Nanobody variants against a PRC-barrel domain-containing protein

Target, from a PRC-barrel domain-containing protein of Euryarchaeota: MTRVFARSLSRKKVMSNDGKVIGTLKNLRVDFDSGQVVEMLVHPDASFDTSNYDMEDDKILKVSFEAVKDIKDYIVVDRYLARK

Starting nanobody: EVQLVESGGGLVQPGGSLRLSCAASGFDFDDYNMYWVRQAPGKGLEWVATIIAGLDFTYYVDSVKGRFTISRDNAKKSLYLQMNSLRAEDTAVYYCARGPIGTPPKSLRELLGYYRGQGTLVTVSS

The predicted pose of the binder on its target:
Amino acid sequence: MTRVFARSLSRKKVMSNDGKVIGTLKNLRVDFDSGQVVEMLVHPDASFDTSNYDMEDDKILKVSFEAVKDIKDYIVVDRYLARK
Amino acid sequence: EVQLVESGGGLVQPGGSLRLSCAASGFDFDDYNMYWVRQAPGKGLEWVATIIAGLDFTYYVDSVKGRFTISRDNAKKSLYLQMNSLRAEDTAVYYCARGPIGTPPKSLRELLGYYRGQGTLVTVSS
Repeated sequence: MTRVFARSLSRKKVMSNDGKVIGTLKNLRVDFDSGQVVEMLVHPDASFDTSNYDMEDDKILKVSFEAVKDIKDYIVVDRYLARK
Repeated sequence: EVQLVESGGGLVQPGGSLRLSCAASGFDFDDYNMYWVRQAPGKGLEWVATIIAGLDFTYYVDSVKGRFTISRDNAKKSLYLQMNSLRAEDTAVYYCARGPIGTPPKSLRELLGYYRGQGTLVTVSS
């Protein structure tokens, strides 16, 4: 069972491992059977081309958590794994 | 070489508290999401709590929310579960588990197949 988790404190910018700004973390989708984060809900940066990405309500990027490569000052994503 | 060793279990009365610890070694602890999972006698596995690496973000199964707190100390490479207001239904073997950085497991059984400790028994009984 998956559930959109209410945003607690979103301060992380999301960027690709090839240096593109993607957006800002808005929320997480969590599977409450396994406790795992399934995907990030990201408010896209105005500069980011969202045309090849899954969207929620045509406004919010859905980024699979499997595309996440690192979480430090930024959440680093492989933008090609994140497509679809 | 990857090891997770749980400790801190024991017998406690209803309403009591326990603090579980999980000592991690053999990997870059700071980079991994960490989990507590439990198995009550005669029941299947139940996810309890998650802490996400690099985010100030924790979440819990509804039955323990407000009573349990997951935390980590990256300098000590340790994961903790503070359990307050314990109830008989909290009786279980508690496991800590390491999640993958990338591809999420499809199920709780798959998650525990990556890496978990031997478990520590918590018994809540009057």

The target site includes Ser34, Gly35, Gln36 and Val37, nonpolar residues such as Phe5, Leu25, Leu28 and Phe32, and a mixed charged and nonpolar stretch from Phe65 to Lys72. Numbering is sequential along each chain and follows no antibody scheme.

All structures and binding effects here are predictions from modelled interfaces, not measurements. Each round tests an edit against the baseline, the best design so far.

1. Q: How does G54L, in CDR2, compare with the starting design? A: It ranks lower. The backbone of binder Gly54 hydrogen-bonds to target Lys12, but the leucine variant cannot be placed reliably, so its contacts are unknown. The position may need glycine's small size or backbone freedom.

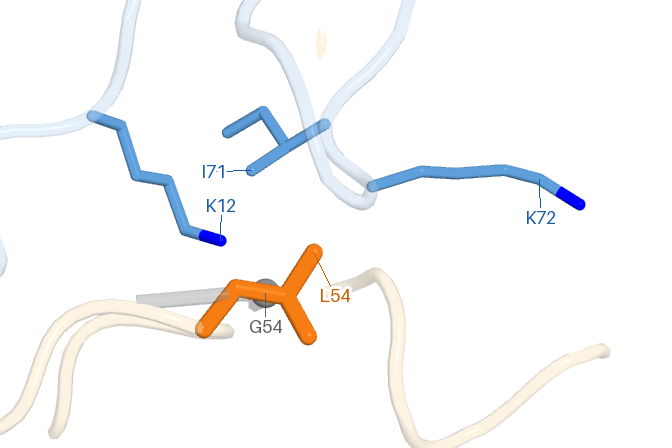
G54L near target Lys12, Ile71 and Lys72, with the old residue in gray, the new one in orange and the target in blue. The close-ups each come from a single predicted structure, whose polar contacts are dashed; the text follows the consensus of the predictions, so the two can differ.

2. Q: What does I52E do in the same loop? A: It is expected to reduce affinity sharply. Binder Ile52 rests against target Val37, and no dependable pose emerges with glutamate. Burying a charge against a nonpolar side chain is the likely cost.

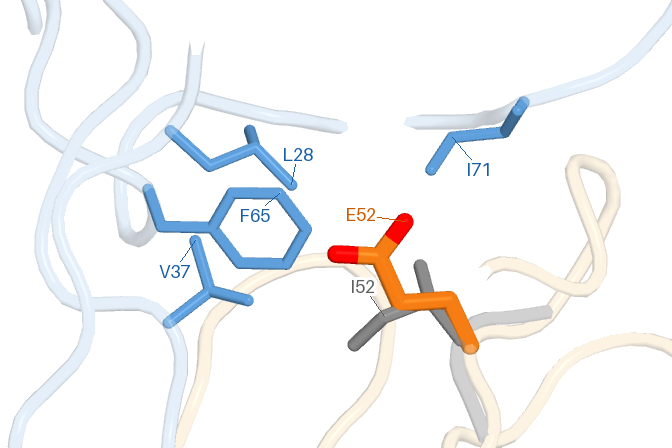
I52E laid onto the earlier pose, with target Leu28, Val37, Phe65 and Ile71.

3. Q: How does L108N fare in CDR3? A: It underperforms in silico. Binder Leu108 lies against target Ser34, while the variant's placement is uncertain. Although serine is polar, leucine's larger nonpolar surface may cover this spot better than a short amide can.

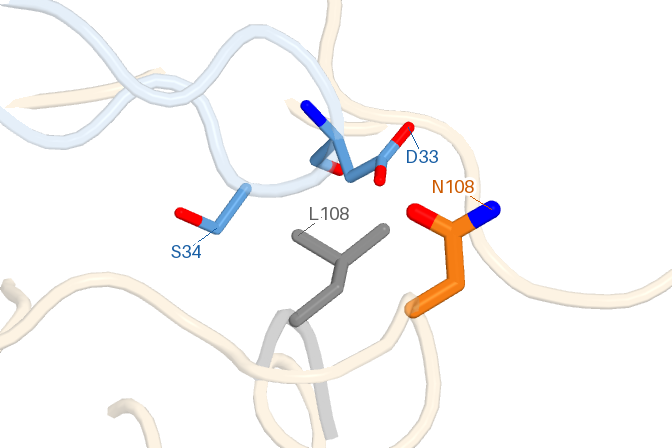
L108N laid onto the earlier pose, with target Asp33 and Ser34.

4. Q: Where does L55D, in CDR2, rank? A: It ranks far lower. Binder Leu55 nestles among target Lys12, Leu25 and Ile71, and the variant has no reliable pose. Aspartate could in principle pair with the lysine, but the two nonpolar neighbours probably make this a poor place for charge.

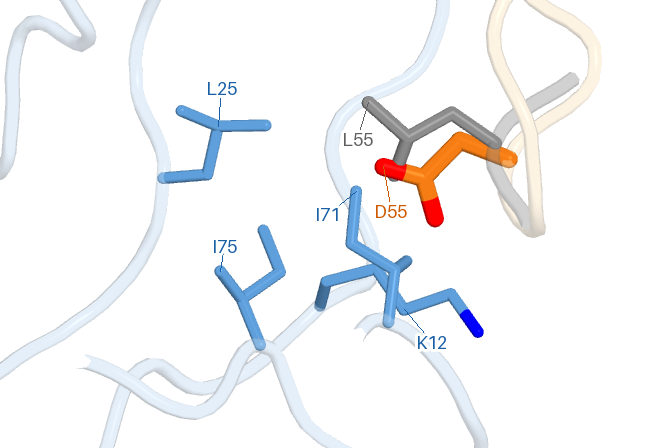
L55D laid onto the earlier pose, with target Lys12, Leu25, Ile71 and Ile75.

5. Q: What follows from P104L in CDR3? A: It is expected to enhance affinity and joins the baseline. Binder Pro104 contacts target Glu66, whereas leucine also reaches target Gln36 and Val38. The longer nonpolar side chain appears to cover surface that proline leaves open.

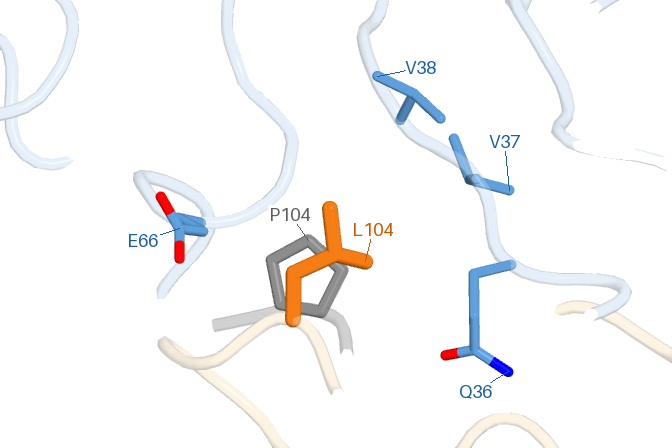
P104L with target Gln36, Val37, Val38 and Glu66.

6. Q: How does the neighbouring edit P105F compare? A: It outperforms the baseline in silico and is kept. Binder Phe105 retains proline's contact with target Gln36, extends to target Ser34 and forms a backbone hydrogen bond to Gln36. Binder Lys65 also no longer sits near the like charge of target Arg3. Both the broad ring and a backbone freed from proline's constraint may contribute.

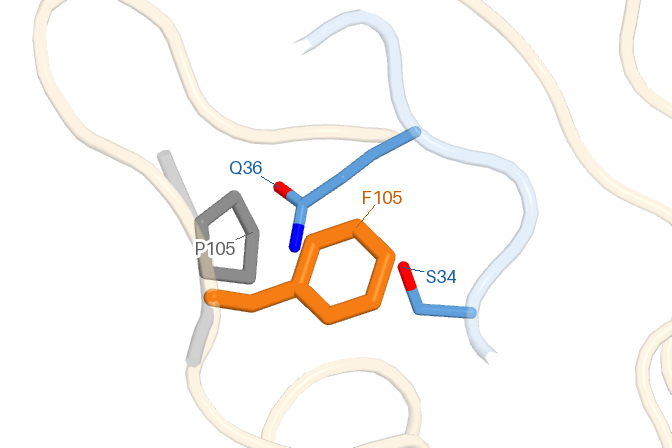
P105F with target Ser34 and Gln36.

7. Q: What happens with L104W? A: It is inferior by the score, so leucine stays. Tryptophan keeps target Gln36 and Glu66 but loses Val38, while binder Leu55 gains target Leu28. The large, rigid ring probably fits this surface less well than leucine does.

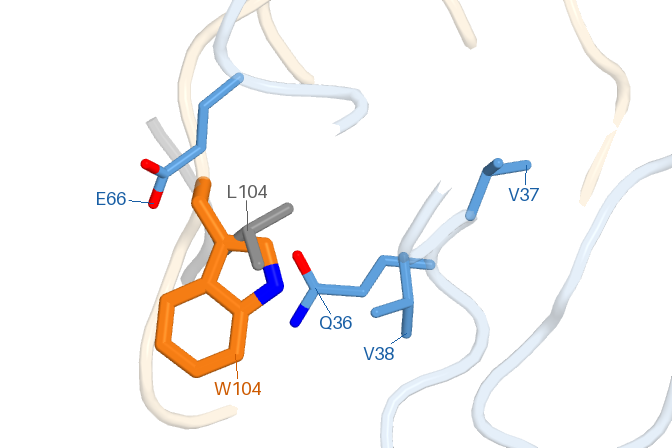
L104W with target Gln36, Val37, Val38 and Glu66.

8. Q: How does D31E fare in CDR1? A: It ranks about level and is not adopted. Either acid forms a salt bridge with target Lys72 while lying near the negative charge of target Asp70. Glutamate adds some packing against the lysine, but the unchanged balance of charges may explain the tie.

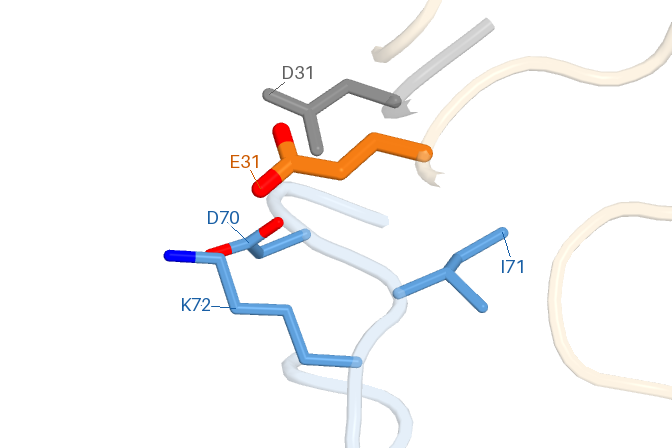
D31E with target Asp70, Ile71 and Lys72.

9. Q: What is the effect of G102H in CDR3? A: Predicted affinity is essentially unchanged, and glycine stays. Binder Gly102 only grazes target Glu66 and Val68, whereas histidine hydrogen-bonds to the Val68 backbone and leans on target Lys69. Binder Tyr59 gains a hydrogen bond to the target Val37 backbone, and binder Gly54 loses its bond to target Lys12. Gains and costs may cancel.

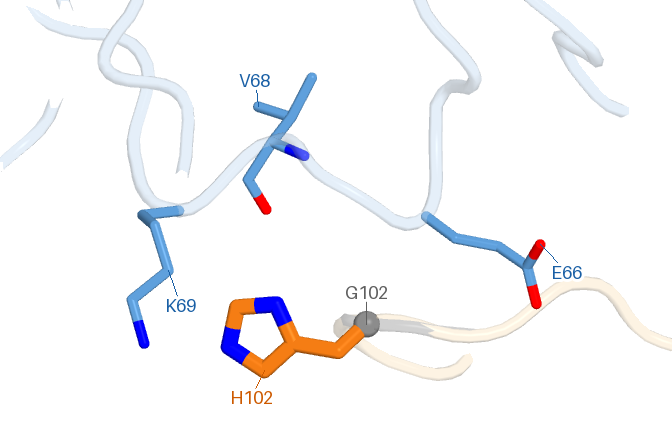
G102H with target Glu66, Val68 and Lys69.

10. Q: Where does Y59M, in CDR2, rank? A: It roughly ties with the baseline and is left out. Binder Tyr59 contacts target Phe5, Val30, Phe32, Gly35 and Val37, hydrogen-bonding to the Gly35 backbone. Methionine gives up that bond, Phe5 and Val37, but reaches target Gln36 as binder Phe57 gains target Val30. This redistributed packing may compensate.

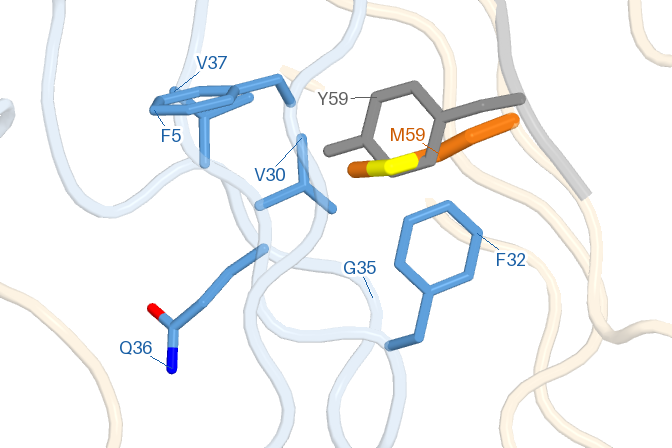
Y59M with target Phe5, Val30, Phe32, Gly35, Gln36 and Val37.

11. Q: What about Y59D? A: It performs about the same in silico, so tyrosine remains. Aspartate trades the ring's contacts for a salt bridge with target Arg3. Binder Leu55 gains target Leu28 and binder Phe57 gains target Val30 and Val37, though binder Gly54 loses its hydrogen bond. A charge partner and neighbours that take over the packing plausibly make the acid tolerable.

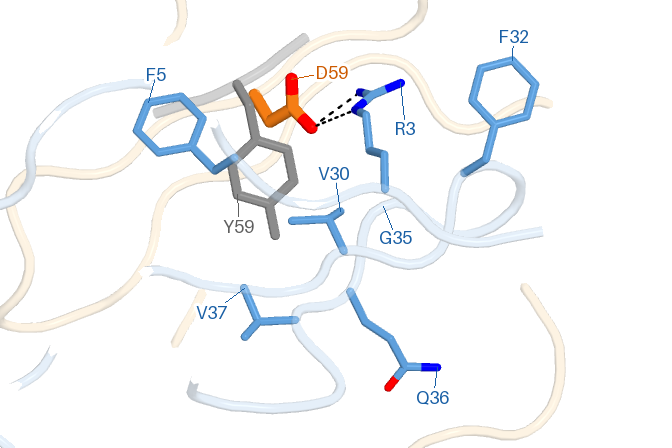
Y59D with target Arg3, Phe5, Val30, Phe32 and Val37.

12. Q: How does P100R compare in CDR3? A: It is superior by the score and is carried forward. Binder Pro100 has no lasting target contact, and arginine merely brushes target Phe65, so direct contacts explain little. However, binder Ile101 now meets target Val68 and Ile71, and binder Leu104 exchanges target Val38 for Phe65. Replacing proline may let the loop settle onto these nonpolar residues, outweighing the loss of binder Gly54's hydrogen bond.

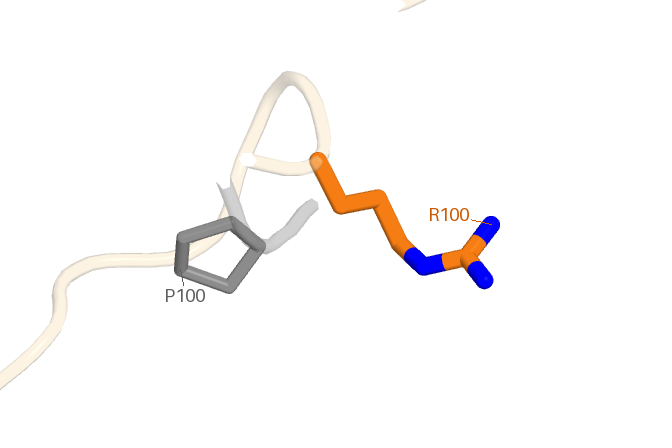
P100R, with no target residue close enough to be drawn.

13. Q: What does G102F do to this baseline? A: It is expected to reduce affinity greatly. Binder Gly102 skims target Phe65, Glu66 and Val68, while phenylalanine presses against Val68 and Lys69. Binder Leu104 regains target Val38 and adds a backbone hydrogen bond to Glu66, but loses Phe65, and binder Ile101 loses target Val68 and Ile71. The ring seems to displace its neighbours from more valuable contacts.

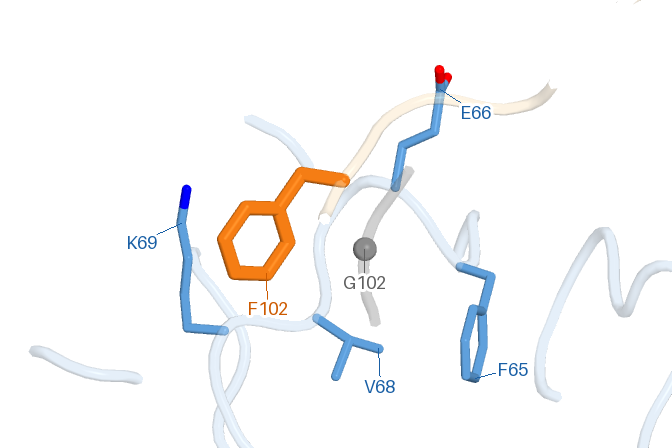
G102F with target Phe65, Glu66, Val68 and Lys69.

14. Q: How does G102I fare? A: It underperforms by a wide margin in silico. Isoleucine makes only glancing contact with target Glu66, Val68 and Lys69, while binder Ile101 loses target Ile71 and binder Leu104 loses target Phe65. New hydrogen bonds from binder Tyr59 and Leu104 do not make up the difference. Branching next to the backbone may distort the loop.

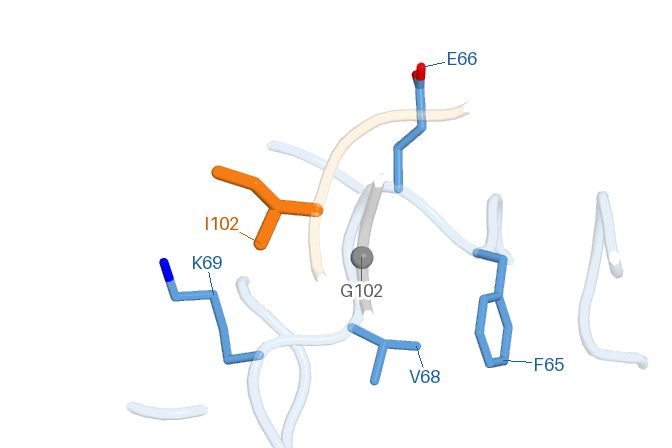
G102I with target Phe65, Glu66, Val68 and Lys69.

15. Q: Where does G102H rank with binder Arg100 present? A: It ranks lower, and glycine stays. As in round 9, histidine bonds to the target Val68 backbone and contacts Lys69, and binder Tyr59 bonds to target Val37. Now, though, binder Ile101 loses target Val68 and Ile71, and binder Leu104 loses target Phe65. The earlier baseline lacks those contacts, which probably explains why the same edit is neutral there and costly here.

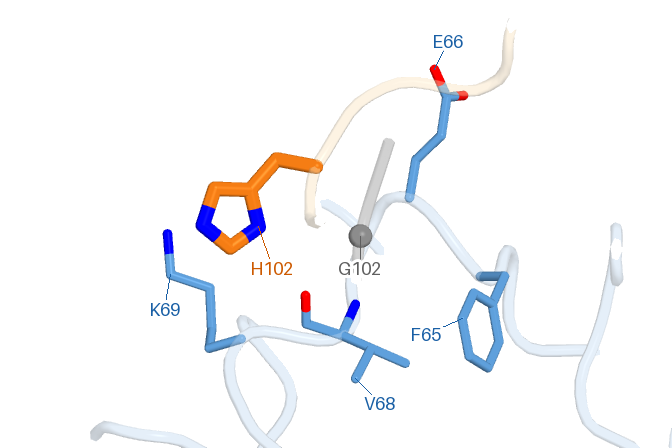
G102H with target Phe65, Glu66, Val68 and Lys69.

16. Q: What is the effect of L104D? A: It is far inferior by the score. Binder Leu104 lies against target Gln36, Phe65 and Glu66. Aspartate hydrogen-bonds to Gln36 and still touches Glu66, but loses Phe65 and brings like charges together. Repulsion and lost nonpolar contact likely outweigh both that bond and binder Tyr59's added contacts with target Val37.

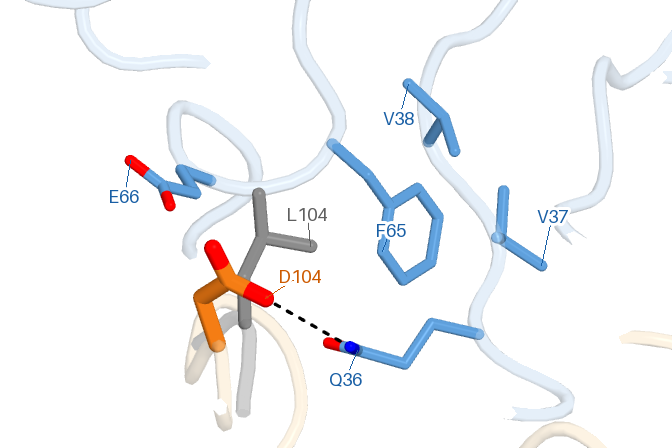
L104D with target Gln36, Val37, Val38, Phe65 and Glu66.

The best design overall carries P100R+P104L+P105F, ranks far higher than the start and has a confidently predicted interface: EVQLVESGGGLVQPGGSLRLSCAASGFDFDDYNMYWVRQAPGKGLEWVATIIAGLDFTYYVDSVKGRFTISRDNAKKSLYLQMNSLRAEDTAVYYCARGRIGTLFKSLRELLGYYRGQGTLVTVSS

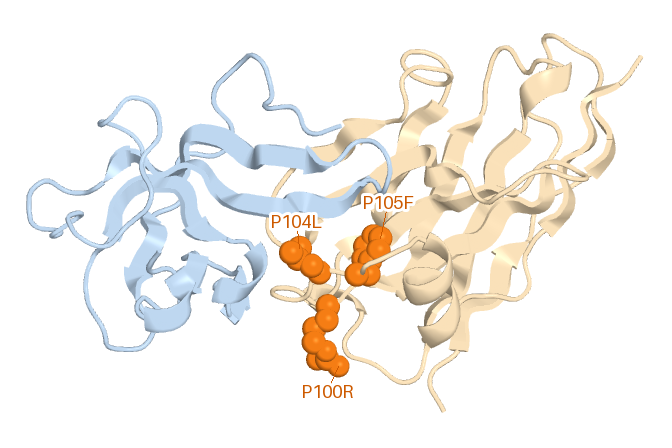
The final complex, with the target in pale blue, the binder in pale orange and the side chains of P100R+P104L+P105F as orange spheres.

The predictions favor a largely nonpolar binding face. In the binder's CDR2, that means Ile52 against target Val37 and Leu55 against target Leu25 and Ile71, with glycine at 54. In CDR3, they favor a medium aliphatic residue at 104 beside target Phe65 and Glu66, an aromatic at 105 over target Ser34 and Gln36, and leucine at 108. Arginine at 100 and glycine at 102 appear to work indirectly, letting binder Ile101 reach target Val68 and Ile71.

Binder position 31 accepts either acid, and 59 accepts tyrosine, methionine or aspartate on the baseline tested. The predictions disfavor acids at 52, 55 and 104, leucine at 54, tryptophan at 104 and asparagine at 108. Once CDR3 lies against target Phe65, Val68 and Ile71, they also disfavor bulk at 102, even when it makes new contacts of its own.